A nanobody against an Imm33-like domain-containing protein

Target, an Imm33-like domain-containing protein: MNINEIQANICLKFGSDLCEIDPNGKIGIALASLNLSPIYGVRVKPENGTEGWYIWAGERSDEHDFFQPVHAAHIIDLLPEAAPYLALEPGYKFIIDRDGYEDVWRDEEGGVLSNNKDLN

Starting nanobody: QVQLQESGGGLVAAGGSLRLSCAASGNVSSIVAMGWYRQAPGKERELVASIFRAGRTNYADSVKGRFTISRDNAKNTVYLAMASLKPEDTAVYYCAAALELRSYGFVLRESEYDYWGQGTQVTVSS

Computed backbone of the complex, before any changes:
């Protein structure tokens, strides 16, 4: 099953419209800690060439350089565990790990990152 | 904007059982984890058990095998079933809820819980 089919299945499973990412669009990712657990994702409204995703593992930092911009196409290599979730529409969050924990939901009030992060 | 209401505390003989309940209201869709803490007189508040939204649980060593945390997502309620109670379990039990997406290893520090209930007294007599 290719990644597009996997992403569509995740959107169906969790009641999301399919919001495919532009592979050349940017996401924020905390590169220094990707081997940690759990893995968190939050999608805010895309702006300024971003797809709106912020992804990290383990503890989150408020340092301005905690998230690094990467092109979304690189996620399959950098953090393949997160790739299935990247077509979830803005407003979705996830918590996953490598041992079968999966929590995906939409937060109408916005998440911790929903209005205050810019990838620059 | 989360309110937590504990219930189910009381006096019970050693070896007995109680079930605590914590009903959450307000912006409950943002809660990622809930937990039970307890504080005995003269002691620091300590974690008893915690549960993440999708069911991952943690327990203090002192209560493993005797206490069970569970949640009813439809009611936004978390339960602590306490069995084989000992006098050492006597404490005020507090419900707590976290909105933070930053736990390491599914373990939240006490300071990462954003909302707290008023507490319910559990007293275990000899």
């Amino acid at each position: 099953m290719n990644i597009n089919e996997i992403q569509a299945n995740i959107c169906l499973k969790f009641g999301s419209d399919l919001c495919e990412i532009d592979p050349n669009g940017k996401i924020g990712i905390a590169l220094a800690s990707l081997n940690l657990s759990p893995i968190y994702g939050v999608r805010v409204k895309p702006e300024n060439g971003t797809e709106g995703w912020y992804i990290w593992a383990g503890e989150r930092s408020d340092e301005h350089d905690f998230f690094q911009p990467v092109h979304a196409a690189h996620i399959i290599d950098l953090l393949p565990e997160a790739a299935p979730y990247l077509a979830l529409e803005p407003g979705y969050k996830f918590i996953i790990d490598r041992d079968g924990y999966e929590d995906v939901w939409r937060d109408e009030e916005g998440g911790v990152l929903s209005n205050n992060k810019d990838l620059n | 904007q989360v309110q937590l209401q504990e219930s189910g505390g009381g006096l019970v003989a050693a070896g007995g059982s109680l079930r605590l309940s914590c009903a959450a209201s307000g912006n409950v869709s943002s809660i990622v984890a809930m937990g039970w803490y307890r504080q005995a007189p003269g002691k620091e508040r300590e974690l008893v058990a915690s549960i993440f939204r999708a069911g991952r649980t943690n327990y203090a060593d002192s209560v493993k095998g005797r206490f069970t945390i569970s949640r009813d997502n439809a009611k936004n309620t978390v339960y602590l079933a306490m069995a084989s109670l000992k006098p050492e379990d006597t404490a005020v039990y507090y419900c707590a809820a976290a909105l933070e997406l930053r736990s390491y290893g599914f373990v939240l520090r006490e300071s990462e819980y954003d909302y707290w209930g008023q507490g319910t007294q559990v007293t275990v007599s000899s």

The site on the target combined aromatic and aliphatic strand residues (Tyr40, Trp56, Ile95, Trp105) with loops carrying Pro38, Tyr101 and several charges. The nanobody met it with all three binding loops, CDR1 to CDR3. Every structure and binding effect described here was computed, not measured. Numbering is sequential along each chain, without an antibody scheme.

Mutant 1. A54N+R102V replaced CDR2's Ala54, which lay against target Tyr101 and Asp103, and CDR3's Arg102, which touched target Arg60 and formed a salt bridge with target Asp62. Scored against the target, the mutant showed a large loss in predicted affinity, and the starting design remained the current lead. No reliable complex emerged. Crowding at binder position 54 or loss of the charge pair could have been responsible.

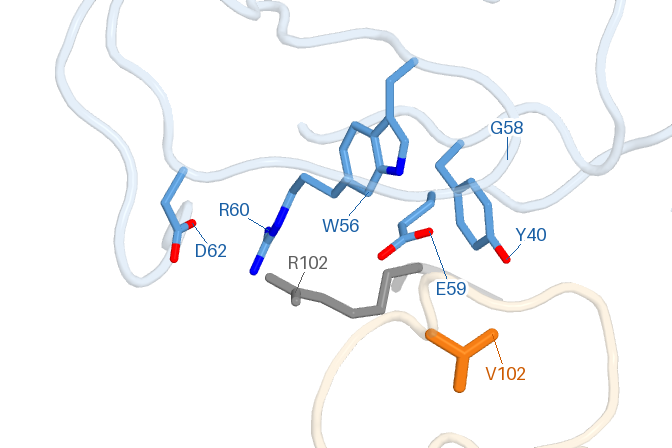
R102V, with the old side chain gray, the new one orange, and target residues including Arg60 and Asp62 blue. Only one of the repeated predictions is pictured each time, with dashes for its possible hydrogen bonds; only those that persist from model to model count as bonds in the text.

Mutant 2. A54N+R109Y repeated the alanine change beside target Tyr101 and removed CDR3's Arg109, the salt-bridge partner of target Glu59. With both in place, predicted binding was far weaker than for the current lead. Again the nanobody could not be placed with confidence. Suspicion fell on the shared asparagine, although neither mutant isolated it.

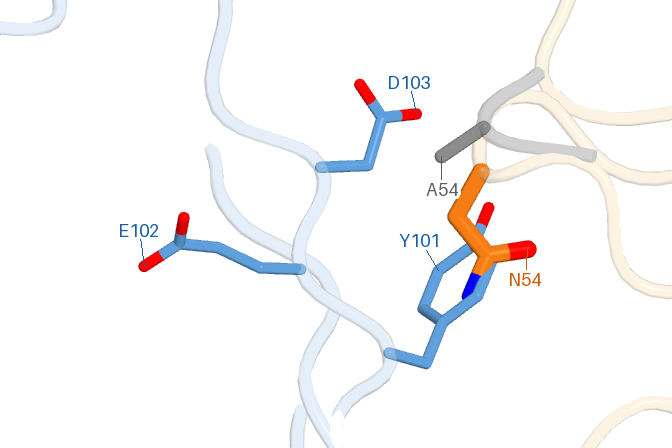
A54N, laid onto the earlier pose, beside target Tyr101, Glu102 and Asp103.

Mutant 3. L101M+Y104R altered two CDR3 residues: Leu101, nestled among target Tyr40, Trp56, Ile95 and Trp105, and Tyr104, resting on target Leu36. The pair greatly improved modelled binding, and this mutant became the current lead. The methionine kept the backbone hydrogen bond to target Trp56 and traded target Ile95 for Val42 and Lys93, while the arginine still touched target Leu36. A longer, flexible side chain may have filled the hydrophobic pocket better, but the credit could not be divided.

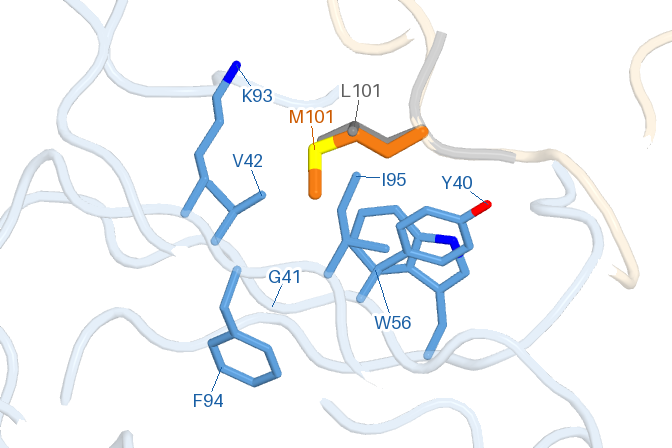
L101M among target Tyr40, Val42, Trp56, Lys93 and Ile95.

Mutant 4. E100D+S103F changed CDR3's Glu100, then paired with target Arg60, and Ser103, which hydrogen-bonded to target Tyr40 through both backbone and side chain. By the model's reckoning, the mutant bound about as well as the current lead, which was kept. The salt bridge and backbone bond survived. The serine's side-chain bond went, as did one from binder Ser30 to target Asp107, while binder Met101 gained target Ile95. Small gains and losses may have cancelled.

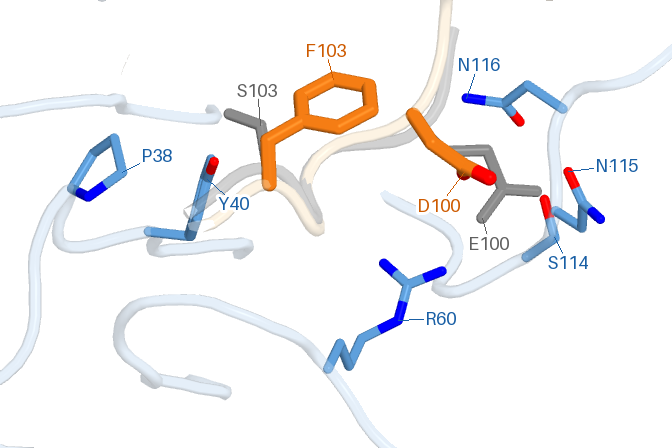
E100D+S103F with target Pro38, Tyr40 and Arg60.

Mutant 5. V32M+F106W enlarged CDR1's Val32, which touched target Ile95 and Trp105, and CDR3's Phe106, which lay against target Pro38, Ile95, Asp97 and Tyr101. The computed result was a loss in affinity, so neither change was retained. The tryptophan kept the same partners, but the methionine lost target Trp105, and binder Ser29 and Ser30 lost their hydrogen bonds to the target. That pattern suggested a disturbed CDR1.

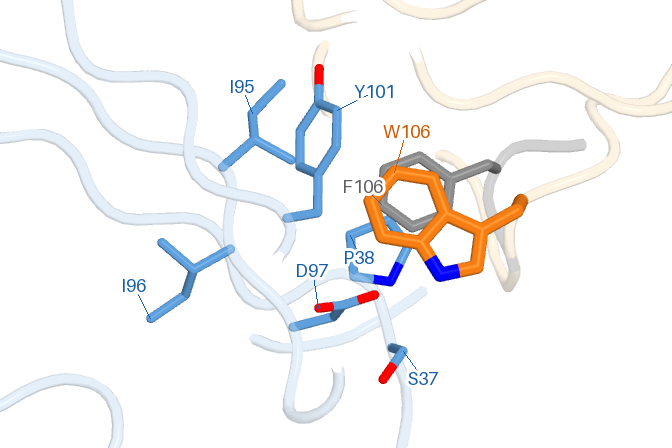
F106W beside target Pro38, Ile95, Asp97 and Tyr101.

Mutant 6. G55Y+R104I replaced CDR2's Gly55, which only grazed target Tyr101, and CDR3's Arg104, which leaned on target Leu36. With these changes, binding was expected to be far weaker than for the current lead. There was no dependable structure to explain why. Glycine allows backbone turns that other residues resist, so the tyrosine might have distorted CDR2.

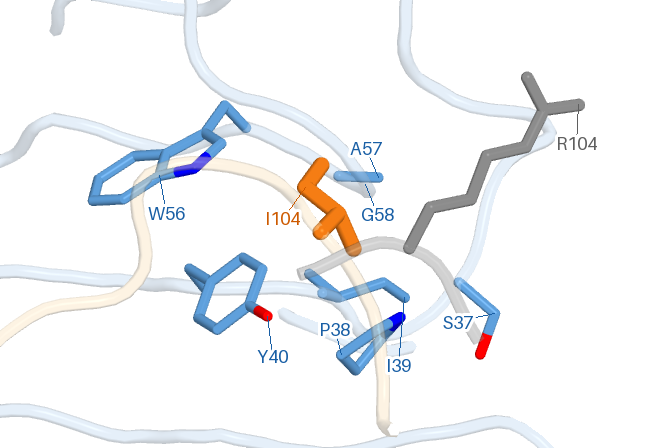
R104I, laid onto the earlier pose, near target Ser37, Tyr40 and Gly58.

Mutant 7. V32I added one carbon to the CDR1 valine that sat against target Ile95 and Trp105. Its effect on predicted binding was a large improvement, and it joined L101M+Y104R in the current lead. Isoleucine touched the same two residues. Binder Arg53 gained a backbone hydrogen bond to target Tyr101, while binder Ser29 and Glu100 lost their links to target Asp107 and Arg60, respectively. Isoleucine probably fitted more snugly while keeping valine's branch near the backbone, which methionine lacks.

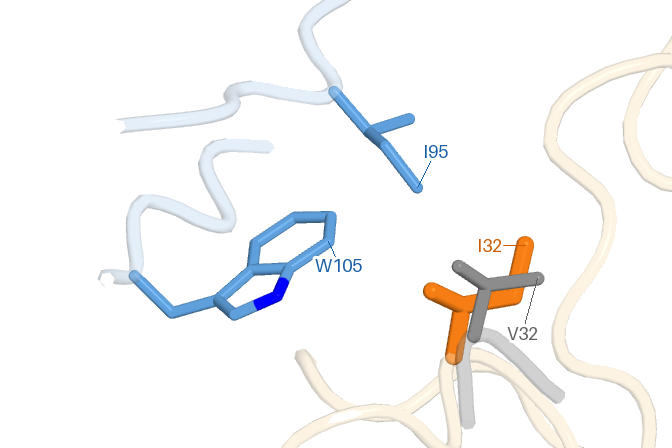
V32I with target Ile95 and Trp105.

Mutant 8. M101K+S103H changed binder Met101, in the pocket around target Trp56, and binder Ser103, hydrogen-bonded to target Tyr40. The model judged this a far weaker binder than the current lead. The lysine found no stable contact, and the histidine touched target Tyr40 without either hydrogen bond. Binder Arg104 and Gly105 also let go of target Leu36 and Ser37. The cost of burying a charge in a mostly hydrophobic pocket likely dislodged this stretch of CDR3.

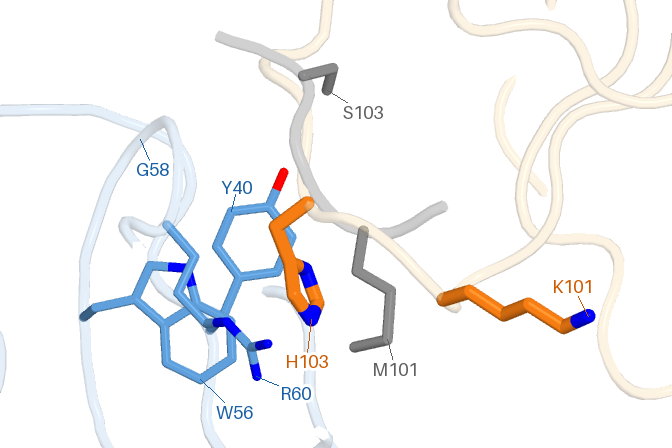
M101K+S103H, with the old binder laid onto the new pose, near target Tyr40, Trp56 and Arg60.

Mutant 9. G105L+R109Y replaced CDR3's Gly105, bonded backbone to backbone with target Ser37, and Arg109, paired with target Glu59. Assessed against the target, the mutant suffered a large drop in predicted affinity. The leucine kept the backbone bond, whereas the tyrosine scarcely reached target Glu59. The missing salt bridge or strain from replacing a loop glycine could have contributed.

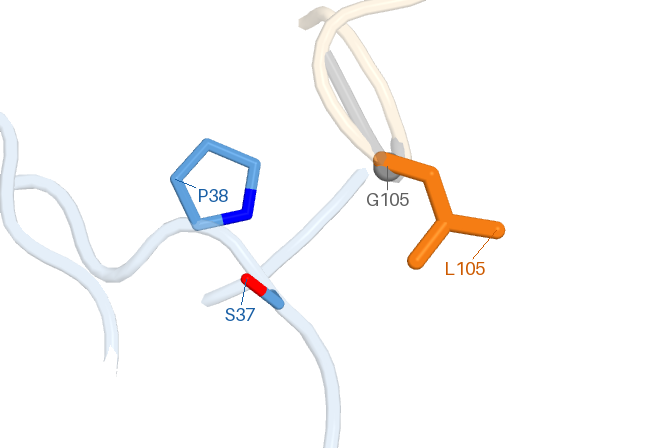
G105L beside target Ser37 and Pro38.

Mutant 10. S30N+A54G changed CDR1's Ser30, by then only brushing target Asp107, and removed the methyl group of binder Ala54 beside target Tyr101 and Asp103. With both in place, modelled binding about matched the current lead, which stayed. The asparagine hydrogen-bonded to target Lys93, Trp105 and Asp107. The glycine kept its backbone bond to target Tyr101 but lost alanine's packing, perhaps offsetting the new bonds.

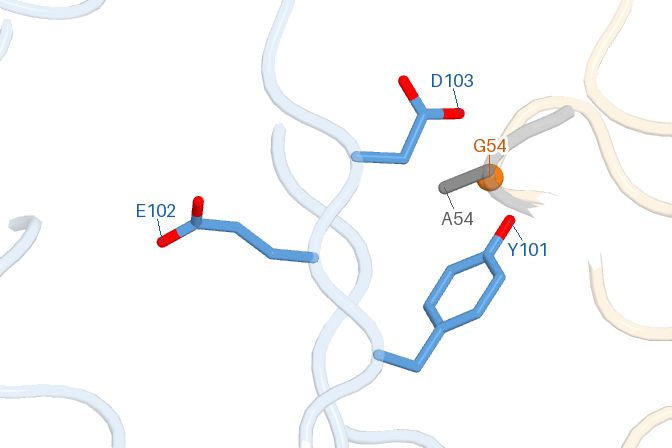
A54G beside target Tyr101, Glu102 and Asp103.

Mutant 11. F52P+A54V altered Phe52 and Ala54, two CDR2 residues resting on target Tyr101. Relative to the current lead, the pair sharply reduced computed binding, and no trustworthy arrangement was found. Proline removed an aromatic ring and may have bent the backbone, while valine may have crowded a close approach to the target.

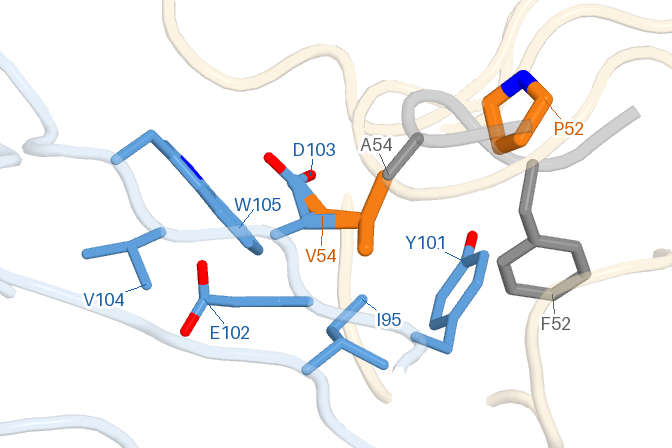
F52P+A54V with target Ile95, Tyr101 and Asp103.

Mutant 12. F52W+S103W put tryptophans in place of binder Phe52, on target Tyr101, and binder Ser103, bonded to target Tyr40. By the model's estimate this was a stronger binder, and it became the current lead. Binder Trp52 added target Pro38 and Ile95, while binder Trp103 kept the backbone bond and lay against target Glu59. Binder Met101 and Arg102 gained backbone bonds to target Arg60, although binder Arg109 lost its salt bridge. Broader packing by either ring, or both, plausibly explained the gain.

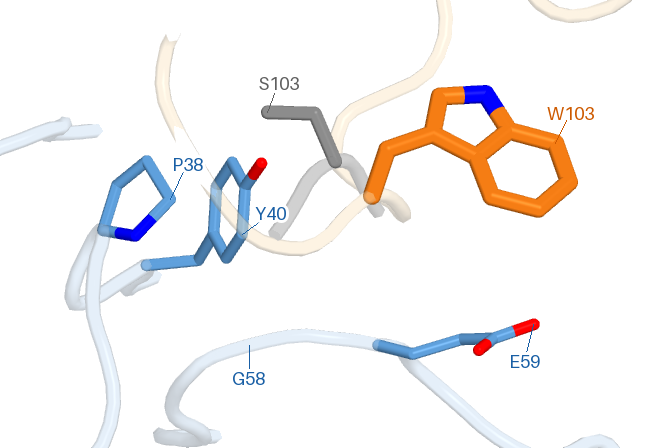
S103W among target Pro38, Tyr40, Gly58 and Glu59.

Mutant 13. R102F+G105K replaced binder Arg102, which engaged target Arg60 and Asp62, and binder Gly105, bonded to target Ser37. The prediction was a large loss in affinity. The nanobody shifted: the phenylalanine settled on target Val42, Trp56 and Arg60, binder Met101 lost target Tyr40 and Val42, and the lysine lacked glycine's backbone bond. The new ring may have competed for the methionine's pocket just as CDR3 lost two polar anchors.

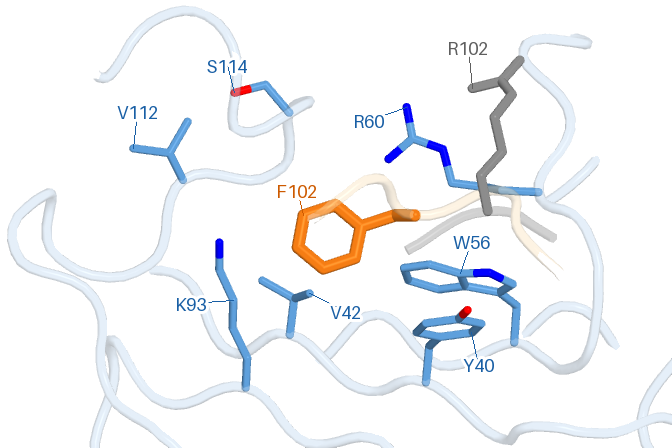
R102F among target Tyr40, Val42, Trp56 and Arg60.

Mutant 14. R53G+A54V changed CDR2's Arg53, which lay on target Trp105 and paired with target Asp103, and its neighbour Ala54, against target Tyr101. With these in place, expected binding was far weaker than for the current lead. The complex was too uncertain to interpret. Losing arginine's charge and packing was one plausible cause, and valine's bulk another.

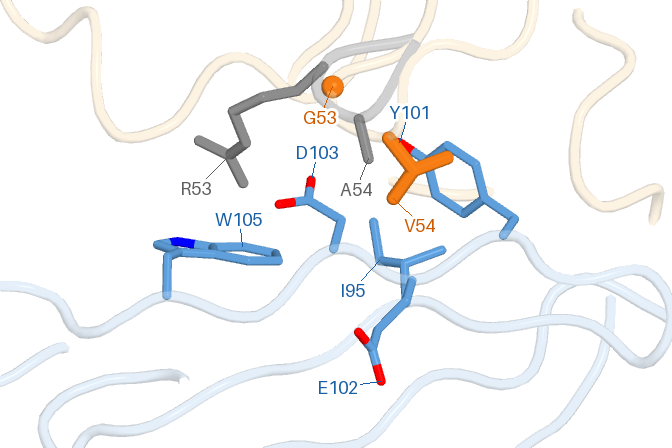
R53G+A54V, laid onto the earlier pose, near target Tyr101, Asp103 and Trp105.

Mutant 15. A54V+R102W enlarged binder Ala54, beside target Tyr101 and Asp103, and replaced binder Arg102, the partner of target Arg60 and Asp62. Together they greatly reduced predicted binding. In a shifted complex the valine kept alanine's contacts, but the tryptophan only skimmed target Tyr40, and binder Met101 lost target Val42 and Trp56. Valine could thus be accommodated, and here the damage appeared to centre on CDR3.

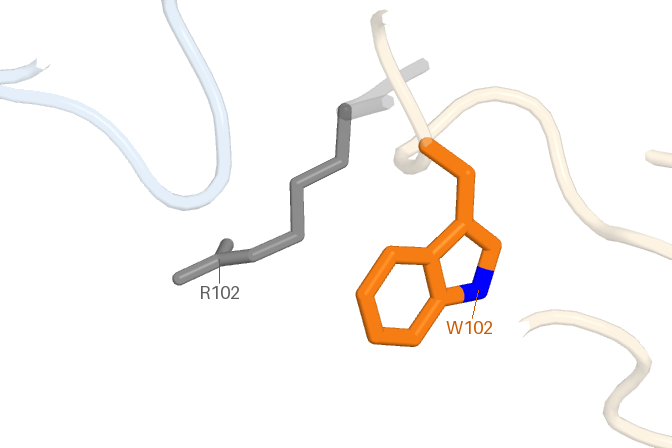
R102W, with the old binder laid onto the new pose and no target residue near enough to draw.

Mutant 16. I32M+R53N changed both binder Ile32, on target Ile95 and Trp105, and binder Arg53, on target Trp105 and Asp103. The model rated the mutant a far weaker binder than the current lead and offered no convincing placement. Asparagine is short and neutral, so it could not preserve the salt bridge, and methionine may again have fitted CDR1 poorly.

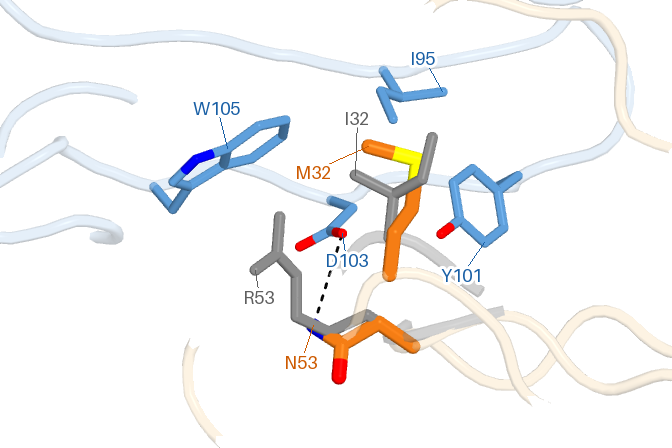
I32M+R53N with target Ile95, Tyr101, Asp103 and Trp105.

Mutant 17. F106W alone enlarged the CDR3 ring that by then touched target Pro38, Asp97 and Tyr101. Scored against the target, it gave essentially no change in predicted affinity and was not adopted. The tryptophan kept those contacts and added target Ile95. This tolerance pointed to V32M as the liability in mutant 5, although the surrounding sequence differed.

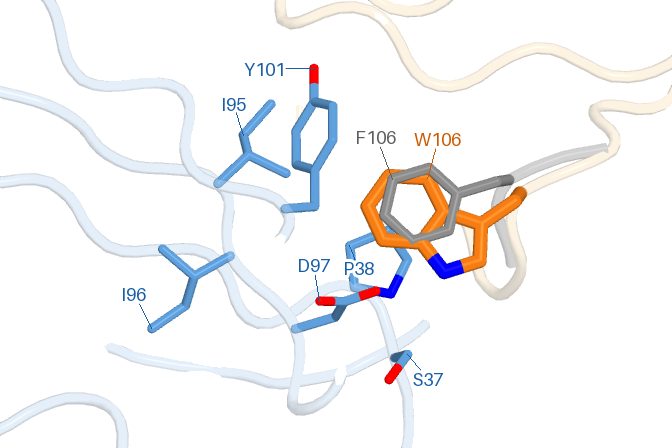
F106W among target Pro38, Ile95, Asp97 and Tyr101.

The best design carried V32I+F52W+L101M+S103W+Y104R. It was predicted to bind far better than the starting nanobody, with a confidently modelled interface.

Final nanobody: QVQLQESGGGLVAAGGSLRLSCAASGNVSSIIAMGWYRQAPGKERELVASIWRAGRTNYADSVKGRFTISRDNAKNTVYLAMASLKPEDTAVYYCAAALEMRWRGFVLRESEYDYWGQGTQVTVSS

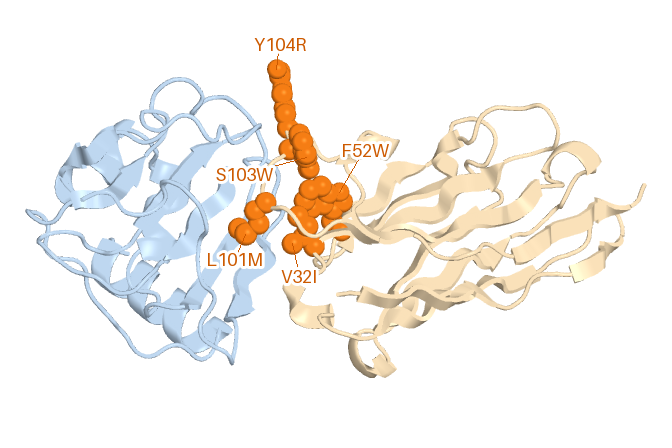
The whole final complex, with the target pale blue, the binder pale orange and side chains that differ from the start as orange spheres.

The predictions favored close hydrophobic packing held by a few polar anchors. The clearest preference was for branched isoleucine at binder position 32, against target Ile95 and Trp105. The other gains came in pairs: flexible binder Met101 in the pocket around target Trp56 together with binder Arg104, and broad aromatic rings at binder positions 52 and 103. Binder position 106 accepted phenylalanine or tryptophan.

The predictions also favored keeping binder Arg53 and Arg102 opposite target Asp103 and Asp62, a small residue at binder position 54, and glycines at binder positions 55 and 105. On the evidence of paired changes only, the things to avoid in the binder were removing those arginines, adding bulk at those small positions, and placing methionine at 32, proline at 52 or lysine at 101.